Substitutions in a minibinder against uracil-DNA glycosylase

The starting design was a 64-residue, three-helix minibinder lying against a largely helical face of the DNA repair enzyme uracil-DNA glycosylase. All structures and binding outcomes here were computed, and none was tested experimentally.

Target: MLKKYINFHWNLLLKNEYHKPYFIKLLKTLKIEYNRFTCFPKQENIFSCLKYCSFNKLKVVIIGQDPYYKENQADGLCFSIPDGITLPPSLRNIFTEVNSNFHNNLRPTSGSLIHWAEQGVLLLNSILTVRKDNPLSHKNIGWEFFTDQIIRIISDRKKNIVFLLWGKYAQKKISLINFNHNHYVLKTSHPSPFSAHMGFFGSKHFEKTNNFLKKIGKETIFWC

Starting design: MDSIEEIIEKFLKLLKKPVEELTEKEIEDMVEYIQIIKEAKDNGYKLSGEDYYVILAFIFMMSV

Backbone model:
């Protein structure tokens, strides 16, 4: 009942994309790619970010680029990895900032961000699939049109959504955000080790998000 | 009991309605219909017609 209705609601919101030539081509390409190559995430997990995050409960959007490209990493939510898998550097930096925001020294026991999604955090990669060992291999096959439409639907139909835009790629999506709906847009550098010291550490995005949610009378996110 | 073609027709008719106009019962029915259609497809039923890609998209999105 829970996940199938959440997923079906997203399908209804997105139904107008299904007739468009880019989407038809996207589905045909994905069928070929998953049959010919090892692709990630597993097909059943491609839309996990939507499946765990109800449109009705949605509070926060975090935008990634494409999935992790190694075995057992991509789980269908940006930055997230399955339980028991070694934390990638960007996710380690994310948890460091979470601890800093809430004055904690918690050692993360899992890299799974499903519990964020279940609280209304949409963890959306712009490109939802990838060939094993080939980062950005599914760029420009149609995913960006589809995921941009997800952002537009959220921006136009909801009010008071927090958008966390980490790095230049994510920040290009600002043009999709409707400024008339009191959305809270937070920008900083990407959590990658190459850029995290340029603003991500000390950005306080998790604290600022919770302060905004409290101000508008919504339940805050338990980020830990 | 409805044939698979009748179930497809019922699904597509409801799909034409704006999301805001669908009742909770109609949404529950649509979820049931798409599950039946998926099972039929998995058992060899050949989807055809003008809305074939829309149904495939729903099945794809619901497969997970």
């Amino acid at each position: 009942m829970l996940k199938k209705y959440i997923n079906f609601h997203w399908n209804l919101l997105l139904k107008n994309e299904y007739h468009k030539p880019y989407f038809i081509k996207l589905l045909k390409t994905l069928k070929i790619e998953y049959n010919r190559f090892t692709c990630f995430p597993k097909q059943e997990n491609i839309f996990s970010c939507l499946k765990y995050c109800s449109f009705n409960k949605l509070k926060v959007v975090i935008i990634g680029q494409d999935p992790y490209y190694k075995e057992n990493q991509a789980d269908g939510l940006c930055f997230s990895i399955p339980d028991g898998i070694t934390l990638p550097p960007s996710l380690r930096n994310i948890f460091t900032e979470v601890n800093s925001n809430f004055h904690n020294n918690l050692r993360p026991t899992s890299g799974s961000l499903i519990h964020w999604a279940e609280q209304g955090v949409l963890l959306l990669n712009s490109i939802l699939t990838v060939r094993k060992d080939n980062p950005l291999s599914h760029k420009n096959i149609g995913w960006e049109f589809f995921t941009d439409q997800i952002i537009r639907i959220i921006s136009d139909r909801k009010k008071n959504i927090v958008f966390l835009l980490w790095g230049k790629y994510a920040q290009k999506k600002i043009s999709l955000i409707n400024f008339n709906h009191n959305h809270y847009v937070l920008k900083t550098s990407h959590p990658s080790p190459f850029s995290a010291h340029m603003g991500f550490f000390g950005s306080k995005h998790f604290e600022k998000t919770n302060n905004f949610l409290k101000k508008i009378g919504k339940e805050t996110i338990f980020w830990c | 009991m409805d044939s698979i073609e009748e179930i497809i027709e019922k699904f597509l008719k409801l799909l034409k309605k704006p999301v805001e106009e669908l009742t909770e019962k109609e949404i529950e029915d649509m979820v049931e219909y798409i599950q039946i259609i998926k099972e039929a497809k998995d058992n060899g039923y050949k989807l055809s017609g003008e809305d074939y890609y829309v149904i495939l998209a729903f099945i794809f999105m619901m497969s997970v």

The binder's Phe11, Met30, Val31 and Phe58 gathered around the target's Phe8, while its Phe60, Met61 and Val64 met the target's Phe47. Binder Glu20 formed a salt bridge with target Arg157. Each candidate was built on, and compared with, the best design so far, called the working design.

The first candidate, V31E/V64N, left predicted binding about as it was. In helix 2, Glu31 kept the target's Tyr5 and Phe8 but lost Lys4. At the binder's tail, Asn64 traded a hydrogen bond to target Lys51 for backbone bonds with Ile46 and Phe47. Gains and losses may have cancelled, and neither substitution was kept.

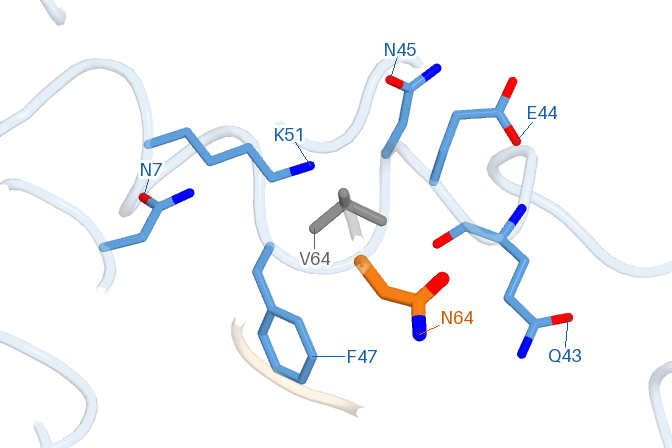
V64N near the target's Gln43, Phe47 and Lys51, with the old side chain gray, the new one orange and target residues blue. Only one of the repeated predictions is pictured each time, with dashes for its possible hydrogen bonds; the text counts only contacts that most of the models share.

With P18V/I34K, there was reason to expect much weaker binding. Loop residue Pro18 had only grazed the target's Lys15, as Ile34 in helix 2 had its Phe8. The candidate could not be placed reliably, so contacts offered no explanation, though a less rigid loop or a charge in a nonpolar spot might be responsible.

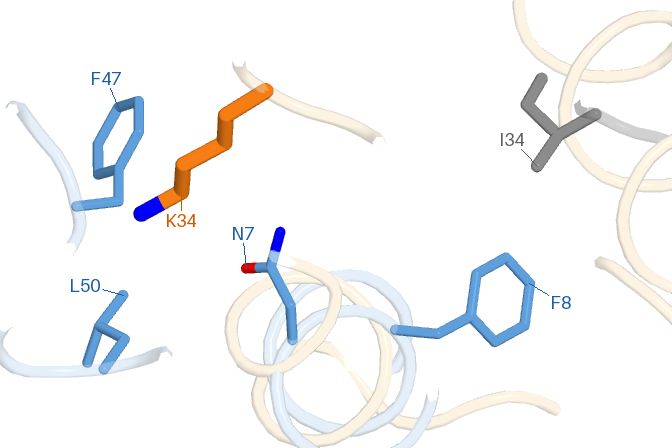
I34K laid onto the earlier pose, near the target's Phe8 and Phe47.

Q35S/A57G was expected to raise affinity. Ser35 in helix 2 gave up a faint contact with the target's Lys4. In helix 3, Ala57 had rested against the target's Tyr18 and Phe23, which Gly57 merely brushed. Removing a methyl group may have let the helix settle better, but the contacts did not explain the gain. Both substitutions entered the working design.

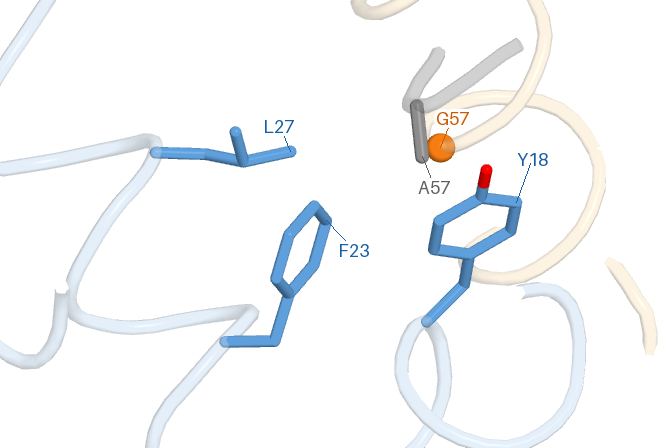
A57G beside the target's Tyr18, Phe23 and Leu27.

I'd call V54D/M61Y, both in helix 3, a predicted loser for binding. Asp54 made a hydrogen bond to the target's His19, which Val54 had hardly reached. Tyr61 gained target Trp10 but lost methionine's contacts with Tyr18 and Phe146 and its backbone bond to Asn7. A rigid ring may fit here less well than a flexible chain, and the pair was dropped.

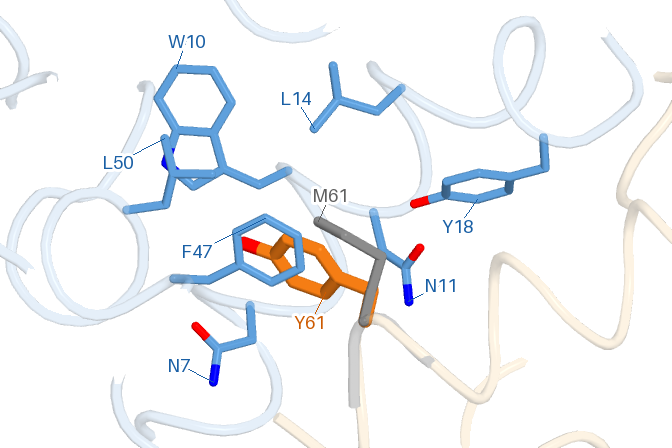
M61Y among the target's Asn7, Trp10, Asn11, Tyr18 and Phe47.

The V64N substitution, now alone, enhanced predicted affinity. Asn64 preserved valine's contacts with the target's Gln43 and Phe47, this time kept the bond to Lys51, and added backbone hydrogen bonds with Ile46 and Phe47. Asparagine tolerates backbone shapes that branched valine resists, which may have helped the tail line up. It was carried forward.

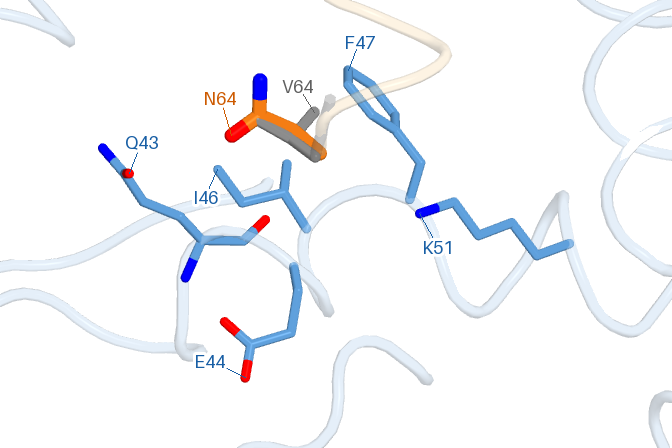
V64N beside the target's Gln43, Ile46, Phe47 and Lys51.

What L22M/F58Y did to modelled binding was weaken it greatly. Met22, in the loop, met the target's Leu12 just as leucine had. Tyr58 in helix 3 kept phenylalanine's neighbors, target Phe8, Asn11, Leu12, Lys15 and Tyr18, but lost the backbone bond to Asn11. Its hydroxyl may have been awkward to bury, although Met22 could share the blame.

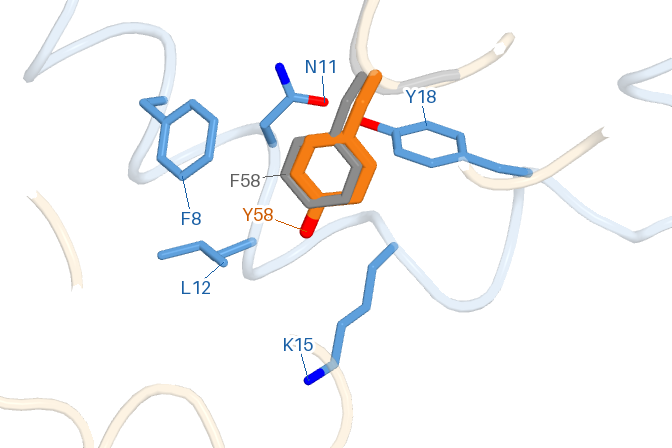
F58Y among the target's Phe8, Asn11, Leu12, Lys15 and Tyr18.

There was reason to expect weaker binding from V31R/V54T. Arg31 lost valine's contact with the target's Tyr5 and brought a positive charge close to its Lys4, a plausible source of repulsion. Thr54, like valine, stayed on the fringe near target Tyr18. The working design stood.

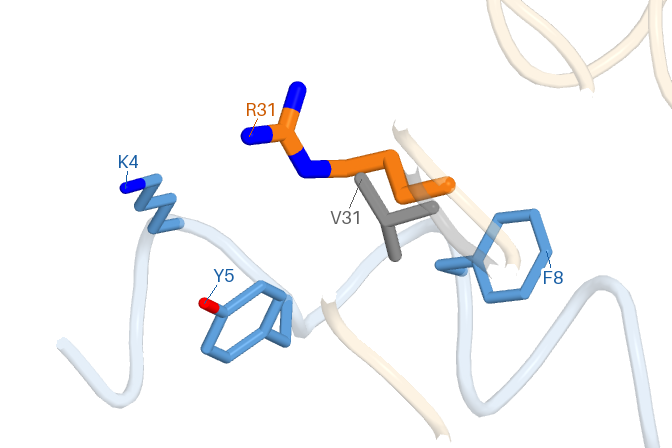
V31R beside the target's Lys4, Tyr5 and Phe8.

V54T/F58M was expected to increase affinity. Met58 let go of the target's Lys15 but held Phe8, Asn11, Leu12 and Tyr18, along with the backbone bond to Asn11. Thr54 skimmed target Lys15, Tyr18 and His19, and binder Tyr53 gained contact with His19. Flexible methionine may suit this crowded site, and threonine its polar edge, but neither was tested alone. Both were adopted.

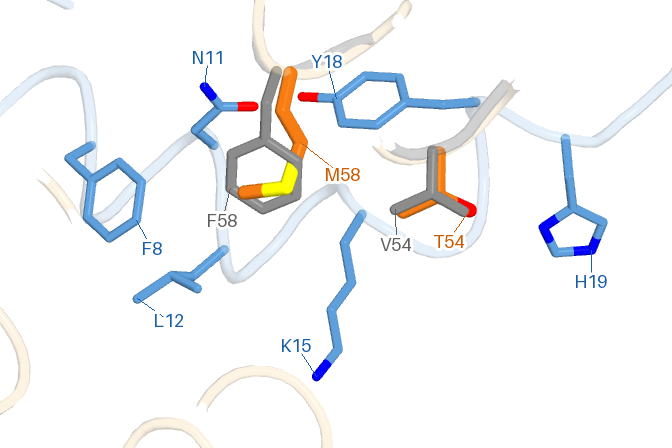
F58M and V54T near the target's Phe8, Asn11, Leu12, Tyr18 and His19.

I'd call V31E/S63P a heavy loser for predicted binding. Glu31 swapped nonpolar contact with the target's Tyr5 for a hydrogen bond to its backbone. At the end of helix 3, Ser63 had been just within reach of target Glu44, whereas Pro63 leaned on Asn7, and binder Asn64 lost its bond with Ile46. Since V31E had earlier been part of a neutral pair, proline distorting the tail was the likelier cause.

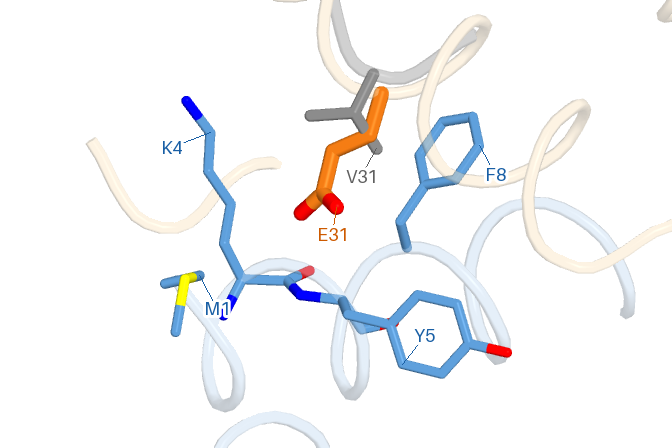
V31E near the target's Lys4, Tyr5 and Phe8.

The E28N/M30F substitutions in helix 2 sharply reduced predicted affinity. The shorter Asn28 largely lost glutamate's contact with the target's Tyr5. Phe30 still met target Phe8 and Leu12, but binder Phe11 and Val31 both came away from Phe8, suggesting that the bulkier ring crowded them out.

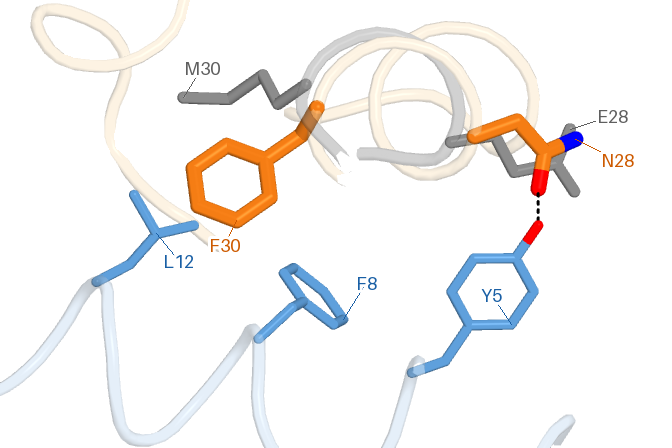
M30F and E28N near the target's Tyr5, Phe8 and Leu12.

What E20R/M61Y did to computed binding was weaken it severely. Reversing the charge in the loop removed the salt bridge to the target's Arg157. Tyr61 reached target Leu50 but again lacked the backbone bond to Asn7. Either loss could have mattered.

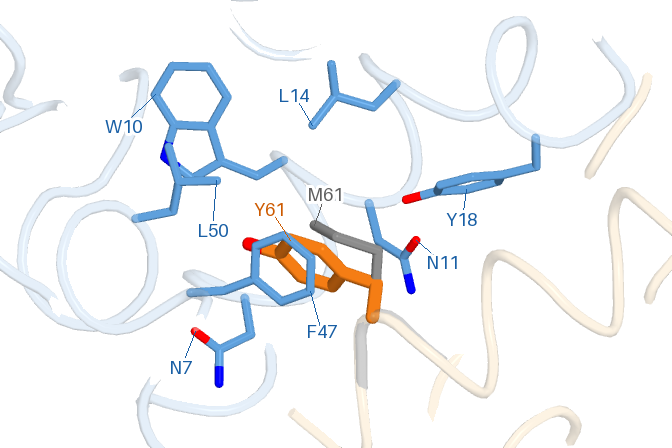
M61Y among the target's Asn7, Asn11, Phe47 and Leu50.

For E28I/M30V, there was reason to expect far weaker binding. Ile28 maintained contact with the target's Tyr5, but the short Val30 kept Phe8 without reaching Leu12, and binder Phe11 lost Phe8. Position 30 seemed to need methionine's length, and two side chains branched near the backbone may also have strained helix 2.

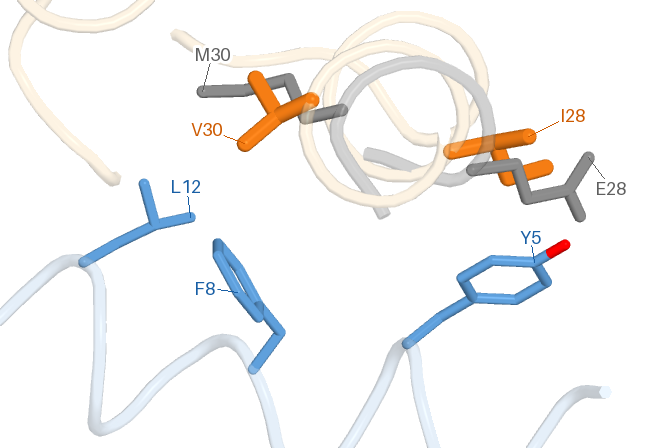
M30V and E28I near the target's Tyr5, Phe8 and Leu12.

I27E/I34Y in helix 2 was expected to lower affinity substantially. Ile27 had lightly touched the target's Tyr5 and Phe8, while Glu27 lay toward its Met1 and Leu2. Tyr34 met Phe8 more fully than isoleucine had, yet binder Glu28 lost Tyr5 and Met61 its bond to Asn7. The isoleucines may have served mainly to support their neighbors.

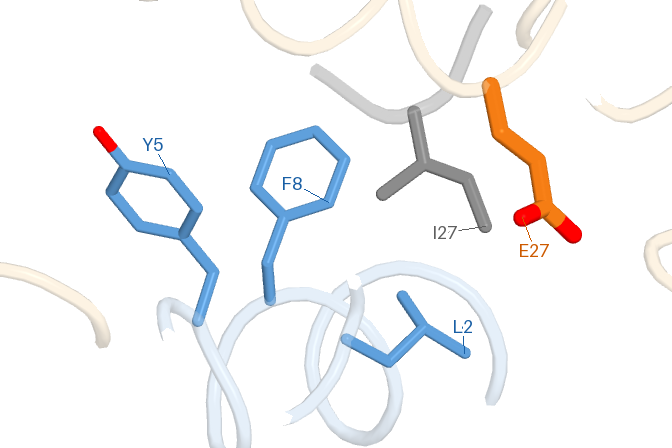
I27E near the target's Leu2, Tyr5 and Phe8.

I'd call V31P/I34V a major loser in predicted binding. The binder shifted on the target, Pro31 lost valine's hold on Lys4, Tyr5 and Phe8, and Val34 made no lasting contact. Proline cannot donate the backbone hydrogen bond a helix needs, so it probably disrupted helix 2.

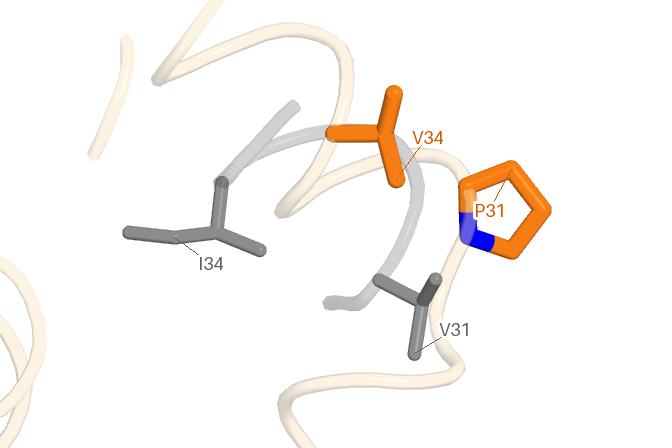
V31P and I34V with the old binder laid onto the new pose, and no target residue close enough to draw.

The K17E/T54Y substitutions greatly reduced predicted affinity. In the loop, Glu17 made a backbone bond to the target's Lys15, which Lys17 had only brushed. Tyr54 went beyond threonine's light touch, pressing against target Lys15 and His19 and hydrogen bonding to the latter. These added contacts did not explain the loss, and the working design stayed unchanged.

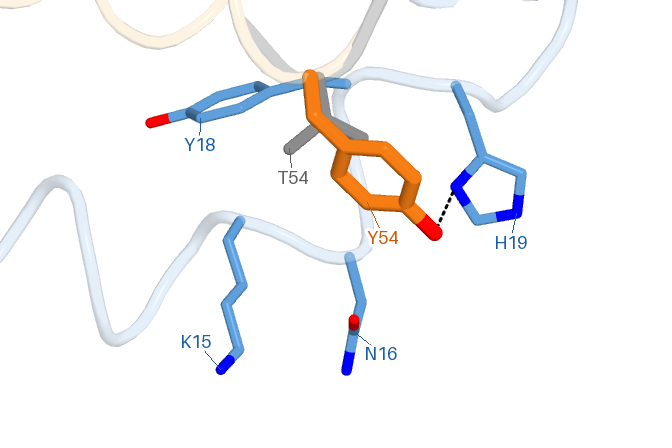
T54Y near the target's Lys15, Tyr18 and His19.

The best design therefore carried Q35S/V54T/A57G/F58M/V64N. It was predicted to bind far better than the start, with a confidently modelled interface.

Final design: MDSIEEIIEKFLKLLKKPVEELTEKEIEDMVEYISIIKEAKDNGYKLSGEDYYTILGMIFMMSN

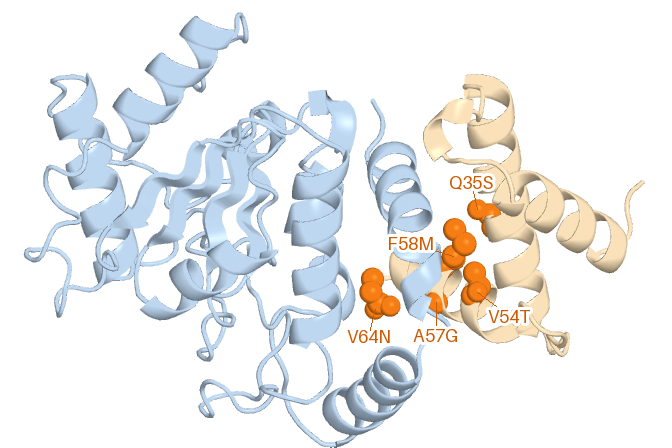
The final complex, with the target pale blue, the binder pale orange and side chains that differ from the start as orange spheres.

Against this target, the predictions favor nonpolar cover for its Phe8 and Leu12, supplied by binder Phe11, Val19, Met30, Val31 and Met58, with flexible methionine preferred at 30 and 58. Around the target's Phe47, they favor Phe60, Met61 and an Asn64 whose backbone bonds with Ile46 and Phe47. They also favor keeping acidic Glu20 opposite target Arg157, Glu28 against Tyr5, and small residues at binder positions 54 and 57.

Predicted affinity fell in candidates with tyrosine at 54, 58 or 61, arginine at 20 or 31, proline at 31 or 63, or replacements for Ile27 and Ile34. Those substitutions all came in pairs, so each is a caution rather than a proven cause. Overall, the models favor preserving the nonpolar fit and backbone bonds over adding bulk or an extra side-chain hydrogen bond.